The target is small ribosomal subunit protein bS18.

Target sequence: MARVNRKEFTAKLKAEEIDYKRLDVLSRFLTPIGKIEPARRTGASRTQQTRIVRAIKRARYLGLLPYTINDTR

Starting minibinder sequence: MSGVKREAEEILRKYSNKYRFASALIALFFKFAKKVKTEEELEKIGETLRPVYLAFMERIGEGEGAERRAKKAIDPMIKEALRKKAAQ

Predicted structure:
């Protein structure tokens, strides 16, 4: 598992890409069980993290992202 | 309209990951949304995409409730497309 690749991905991420329509992007910020990854793990800035959380919550509301993946607890 | 269906079926064949599939299908919606002017035309794009979405979800065993989820997601997307056109 390449930790540098995750933080590098986040560092290159444009603000307009942090959007409910980009499920391929947003899913990279979810844990396997569907929780939102903490910023320290992904390398997201405070501003990026706020946008990521908002976009994920919007996508969950629309039924596009899960609240839980692979676990029904 | 026939172009939308053809490209959607290519996406259905190309992707196995549901998030990459859904992202590609959403991108296709907005690609064709730029080419039309009316809400009715936008609705027709959505109607064309829905069976493709349902086919994918059936294939991965997530067909239960898939039609309701698709209908819930498409309305805000049409509204966003209309809002972008009004801003231009």
């Amino acid at each position: 598992m390449a930790r540098v690749n995750r933080k590098e991905f986040t560092a290159k991420l444009k603000a307009e890409e942090i959007d409910y329509k980009r499920l391929d992007v947003l899913s990279r910020f979810l844990t396997p069980i569907g929780k939102i990854e903490p910023a320290r793990r992904t390398g997201a800035s405070r501003t990026q993290q706020t946008r990521i959380v908002r976009a994920i919550k919007r996508a969950r509301y629309l039924g596009l992202l899960p609240y839980t993946i692979n676990d029904t607890r | 309209m026939s172009g939308v269906k053809r490209e959607a079926e290519e996406i259905l064949r190309k992707y196995s990951n549901k998030y990459r599939f859904a992202s590609a299908l959403i991108a296709l919606f907005f690609k064709f949304a730029k080419k039309v002017k009316t809400e009715e035309e936008l609705e027709k794009i959505g109607e064309t995409l829905r069976p493709v979405y349902l086919a994918f979800m059936e294939r991965i065993g997530e067909g239960e409730g898939a039609e309701r989820r698709a209908k819930k997601a498409i309305d805000p997307m049409i509204k966003e497309a209309l809002r972008k056109k009004a801003a231009q």

Every structure and binding effect described here is a computer prediction, not a measurement.

## Variant 1: A73L

Problem: A73L would impair recognition of the target. True or false?

Solution: True; predicted recognition is far poorer than for the starting sequence, which remains the working design. A73, in the binder's fourth helix, only grazes target L62 and L64. With leucine there, no reliable bound arrangement emerges. The gap probably has room for a methyl group but not for a larger, branched side chain.

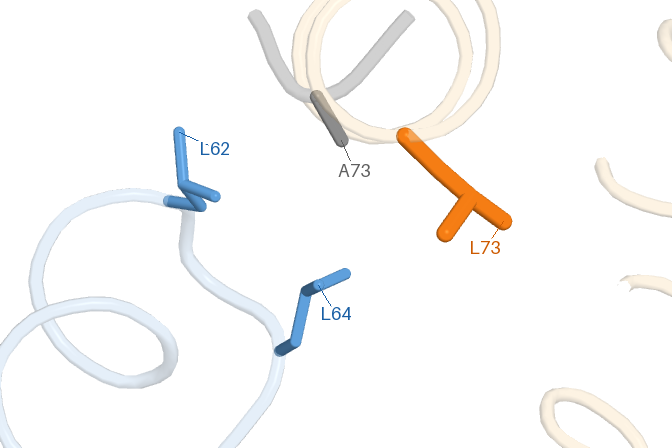
A73L beside target L62 and L64, with the old side chain in gray, the new one in orange and target residues in blue. In every panel, a dashed line is a polar contact in that particular model; the text follows the consensus of the predictions, so the two can differ.

## Variant 2: I26R

Problem: How does I26R alter the interaction between binder and target?

Solution: The predicted interaction is greatly diminished. I26, in the binder's second helix, rests against target K21, whereas the arginine variant cannot be placed with confidence. Isoleucine suits the hydrocarbon stem of a lysine, and arginine may spoil that fit while bringing two positive charges together.

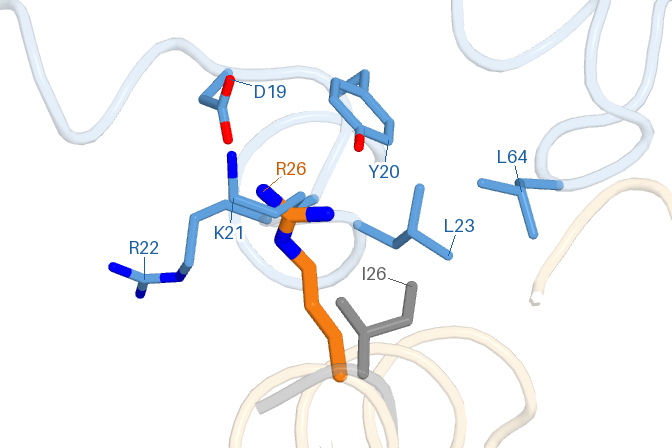
I26R laid onto the earlier design's pose, near target Y20, K21, R22 and L23.

## Variant 3: S23T

Problem: What would you expect S23T to do to the strength of binding, if anything?

Solution: It is predicted to strengthen binding greatly, and it joins the working design. In the binder's second helix, S23 hydrogen-bonds to the backbone of target L23 and D24 and to the D24 side chain. Threonine lacks that last bond in this model, but keeps the backbone bonds and packs against target R22 as well as D24. Its extra methyl group plausibly adds contact while steadying the hydroxyl.

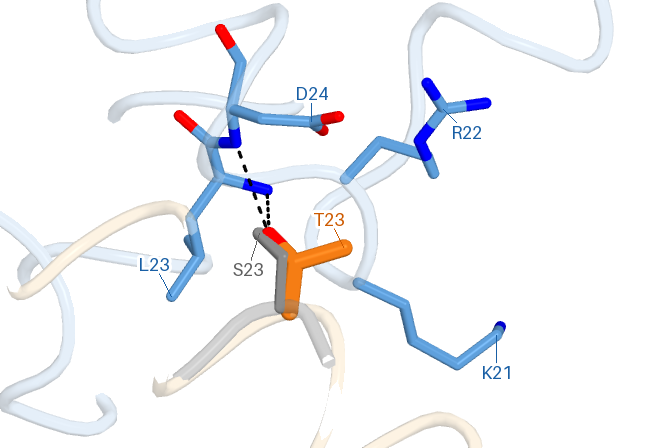
S23T with target K21, R22, L23 and D24.

## Variant 4: I26A

Problem: How does I26A compare with the working design in affinity for the target?

Solution: Its computed affinity falls far short. Where isoleucine lies against target K21, alanine leaves the binder without a convincing placement. This mutation adds no charge, so the likely cause is a side chain too short to supply the same packing.

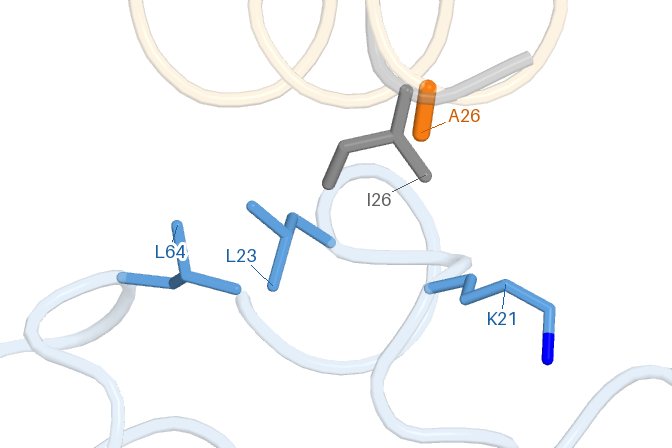
I26A laid onto the earlier design's pose, with target K21, L23 and L64.

## Variant 5: I26Q

Problem: Can I order I26Q without worrying about losing binding?

Solution: No, binding is expected to drop sharply. Glutamine is long enough to reach target K21, as isoleucine does, yet no dependable complex results. Length alone seems insufficient, and a polar amide is probably a poor substitute for branched hydrocarbon here.

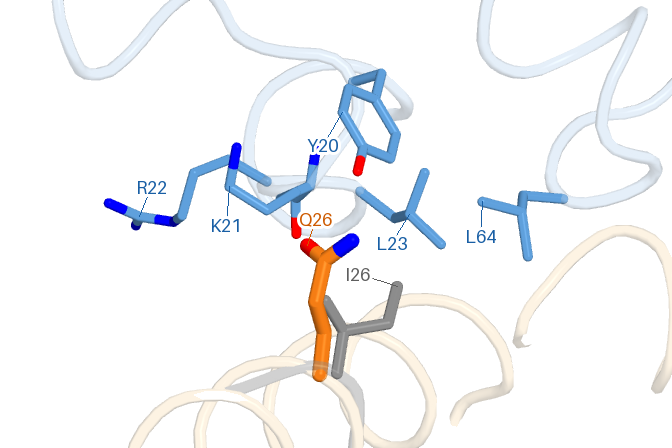
I26Q laid onto the earlier design's pose, near target Y20, K21, R22 and L23.

## Variant 6: E80W

Problem: After E80W, does the binder hold the target more or less avidly?

Solution: Far less avidly, the prediction says. E80, in the binder's fourth helix, hydrogen-bonds to target Y20 and forms salt bridges with target K21 and R58. Tryptophan trades these for packing against target Y20 and L62. Elsewhere, binder I26 gains contact with target L23 and L64, but binder K72 loses its bond to the target Y61 backbone and binder M77 leaves Y20. The added nonpolar contact apparently cannot repay these losses.

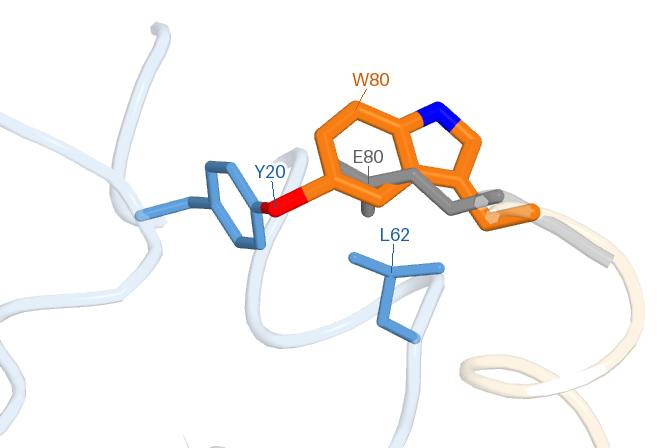
E80W with target Y20 and L62, the old binder laid onto the new pose.

## Variant 7: Y19F

Problem: Y19F would impair recognition of the target. True or false?

Solution: True; modelled recognition suffers badly. Y19, in the binder's second helix, lies against target L23, S27, L65 and P66. Phenylalanine keeps all but P66. Binder I26 picks up target L64, while the K72 bond to target Y61 and the M77 contact with target Y20 disappear. The tyrosine hydroxyl shows no hydrogen bond to the target, so it may help seat the binder, but the contacts only partly explain so large a loss.

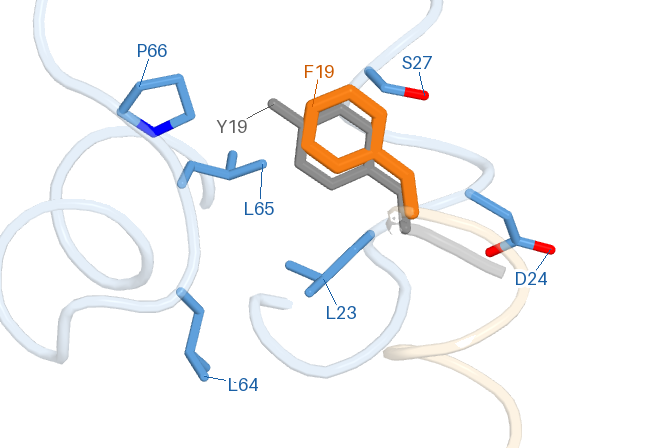
Y19F among target L23, S27, L65 and P66.

## Variant 8: T23K

Problem: How does T23K change the interaction with the target?

Solution: The computed interaction is much weaker. Threonine nestles against target R22 and D24 and bonds to the backbone of L23 and D24, but the lysine variant has no trustworthy docked position. A long, charged chain probably cannot fit where a short hydroxyl-bearing one approaches the backbone so closely.

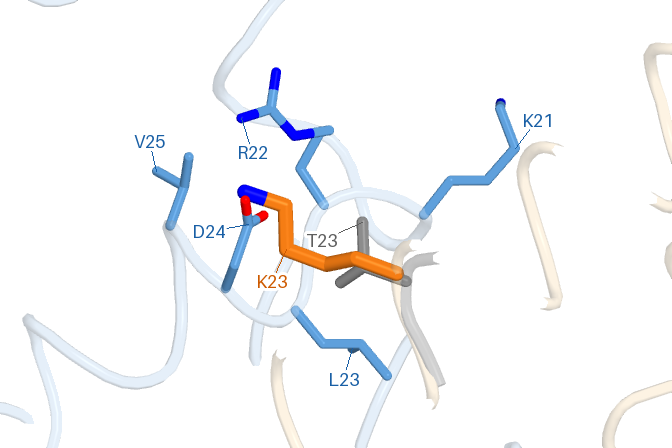
T23K laid onto the earlier design's pose, near target R22, L23 and D24.

## Variant 9: A22L

Problem: What, if anything, should A22L do to binding strength?

Solution: It is expected to strengthen binding, and the working design now carries A22L + S23T. A22, in the binder's second helix, scarcely reaches target L23, while leucine packs against it. The longer side chain probably fills spare room and shields a hydrophobic surface from water. The same exchange fares differently at binder position 73, so a light contact does not by itself show whether there is room to grow.

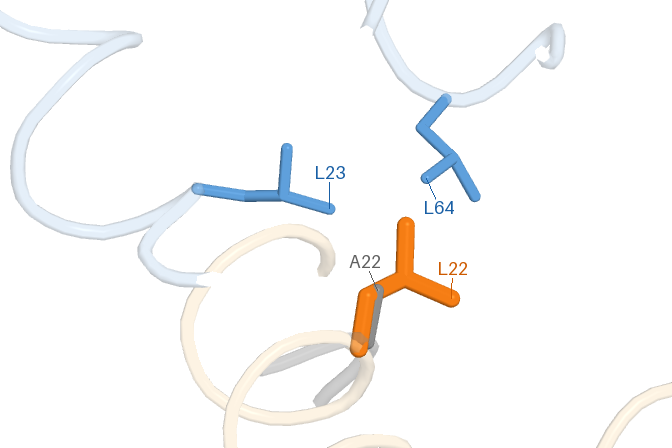
A22L beside target L23 and L64.

## Variant 10: T23V

Problem: How does the affinity of T23V compare with that of the working design?

Solution: It falls far below in predicted affinity. In the current model, T23 touches target R22 and D24 and hydrogen-bonds to the L23 and D24 backbone and the D24 side chain. Valine has nearly the same shape, with a methyl replacing the hydroxyl, yet gives no well-defined complex. This points to the hydrogen bonds as central to threonine's role.

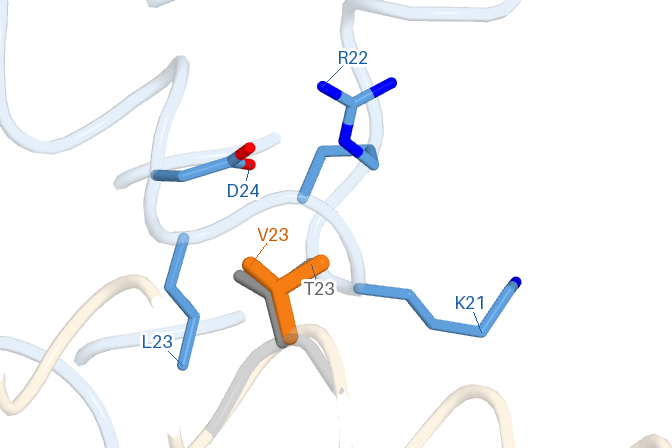
T23V laid onto the earlier design's pose, with target K21, R22, L23 and D24.

## Variant 11: E80W

Problem: With A22L now in place, can I order E80W and expect to keep binding?

Solution: No, predicted binding drops steeply again. The mutation removes the carboxylate that engages target Y20, K21 and R58, and this time the binder's placement is uncertain altogether. Extra packing on the second helix does not appear to make those polar links dispensable.

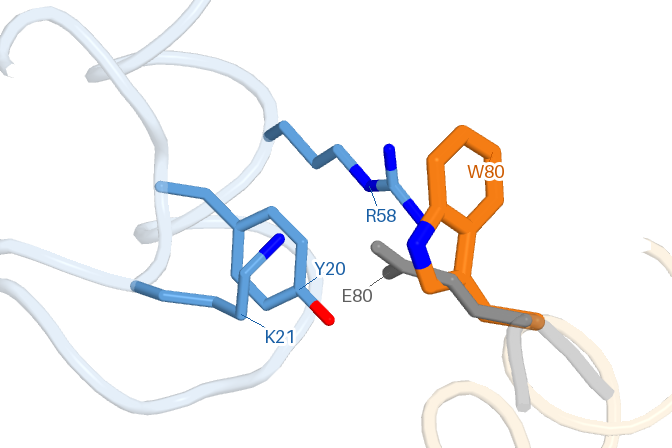
E80W laid onto the earlier design's pose, with target Y20, K21 and R58.

## Variant 12: M77Q

Problem: After M77Q, is the target bound more or less avidly?

Solution: Much less avidly, as modelled. M77, in the binder's fourth helix, leans on target Y20. Glutamine keeps that contact and adds a hydrogen bond to Y20, but binder E80 loses both its own bond to Y20 and its salt bridge with target K21. The amide may compete with E80 for the tyrosine, so that one new bond costs a more valuable network.

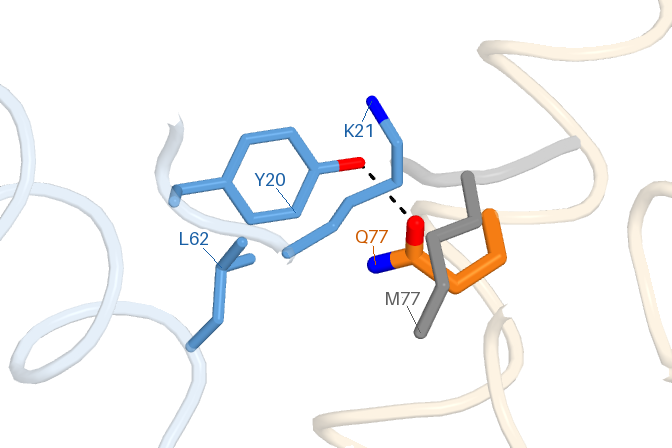
M77Q with target Y20, K21 and L62.

## Variant 13: I26G

Problem: I26G would impair recognition of the target. True or false?

Solution: True; recognition is predicted to be severely impaired. The packing against target K21 is gone, glycine merely brushes target L23, and the binder sits in a different orientation. Glycine has no side chain to pack and may also loosen the helix. Like arginine, alanine and glutamine, it lacks the nonpolar bulk this position seems to need.

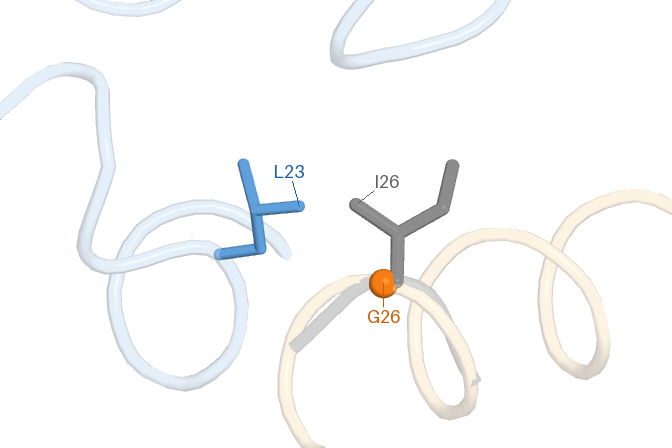
I26G with target L23, the old binder laid onto the new pose.

## Variant 14: P76Y

Problem: How does P76Y alter the interaction between the two proteins?

Solution: The predicted interaction is enhanced, and the working design becomes A22L + S23T + P76Y. P76, in the binder's fourth helix, contacts only target L62. Tyrosine keeps L62, extends to target Y20 and R58, and hydrogen-bonds to R58. Binder R69 also settles against target G63. A broad ring with a polar tip seems well matched to this mixed surface, and removing proline may benefit the helix too.

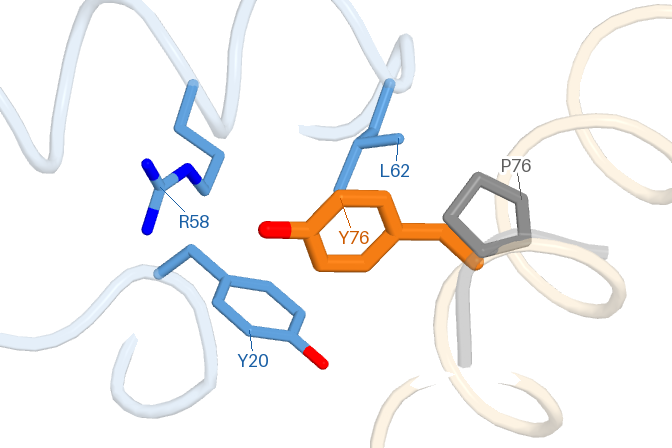
P76Y with target Y20, R58 and L62.

## Variant 15: L22W

Problem: What effect, if any, would you expect L22W to have on binding strength?

Solution: It is predicted to weaken binding, so leucine stays. Binder L22 rests on target L23, and tryptophan reaches both L23 and L64. The wider contact does not explain the decline, though the large, rigid ring may fit less comfortably.

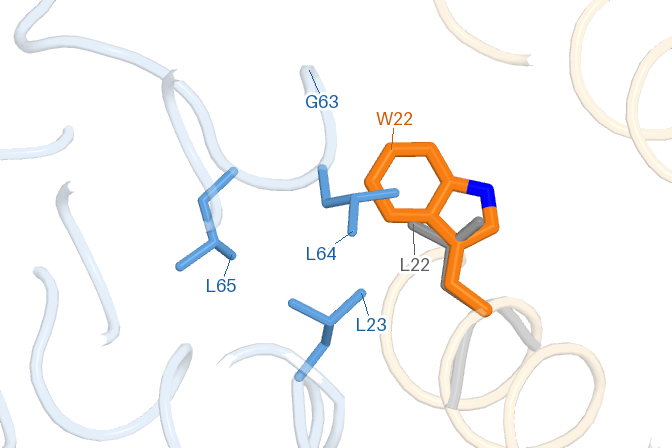
L22W near target L23, G63, L64 and L65.

## Variant 16: K84Y

Problem: How does K84Y compare with the working design in affinity?

Solution: The two match closely in computed affinity, and the mutation is not carried forward. K84, in the binder's fourth helix, places a positive charge near target K21. Tyrosine removes that charge but makes no lasting contact with the target. The repulsion is perhaps mild, since flexible lysines can turn away into water.

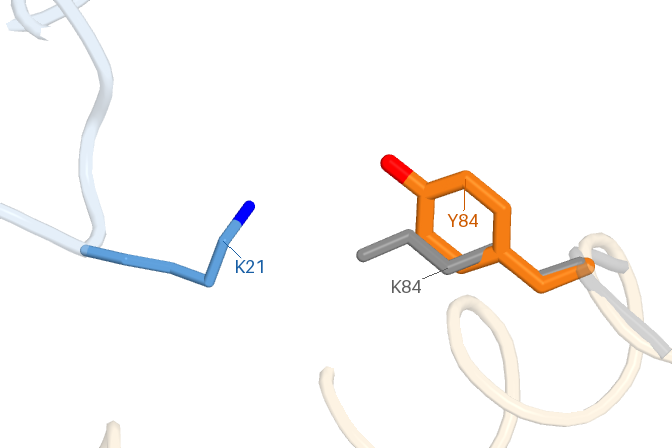
K84Y with target K21.

## What the target wants

The best design overall is A22L + S23T + P76Y. It is predicted to bind far better than the starting sequence, with a confidently modelled interface.

Final sequence: MSGVKREAEEILRKYSNKYRFLTALIALFFKFAKKVKTEEELEKIGETLRPVYLAFMERIGEGEGAERRAKKAIDYMIKEALRKKAAQ

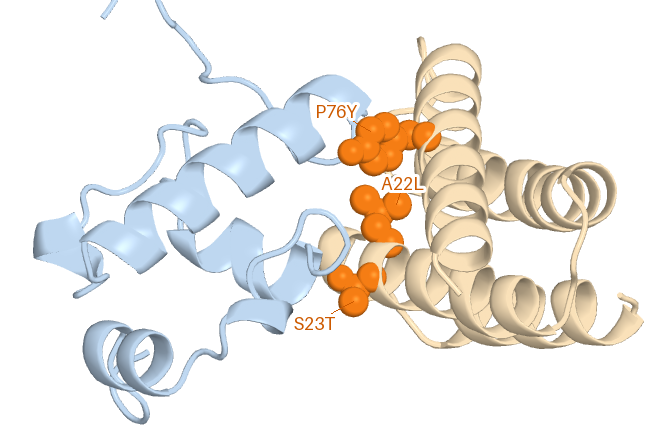
The whole final complex, with the target in pale blue, the binder in pale orange and the side chains that differ from the start as orange spheres.

On the binder's second helix, the predictions favor threonine at 23, whose hydroxyl bonds to the backbone of target L23 and D24, and isoleucine at 26, against target K21. Binder F30 also lies on K21, though no variant tests it. Position 22 does best with a medium-sized hydrophobic side chain, leucine, against target L23. Position 19 prefers tyrosine to phenylalanine beside target L23, S27 and L65.

On the fourth helix, they favor a cluster around target Y20: tyrosine at 76, which also reaches target R58 and L62, methionine at 77 for nonpolar packing, and glutamate at 80 to bond with Y20 and pair with target K21. Binder K72 adds a bond to the target Y61 backbone, and position 73 appears to need a small residue.

The predictions argue against shrinking binder position 26 or making it polar, removing the hydroxyl at 19 or 23, and placing leucine at 73, glutamine at 77 or tryptophan at 22 or 80. They favor extra bulk where it seems to fit the available space and leaves the main polar links intact.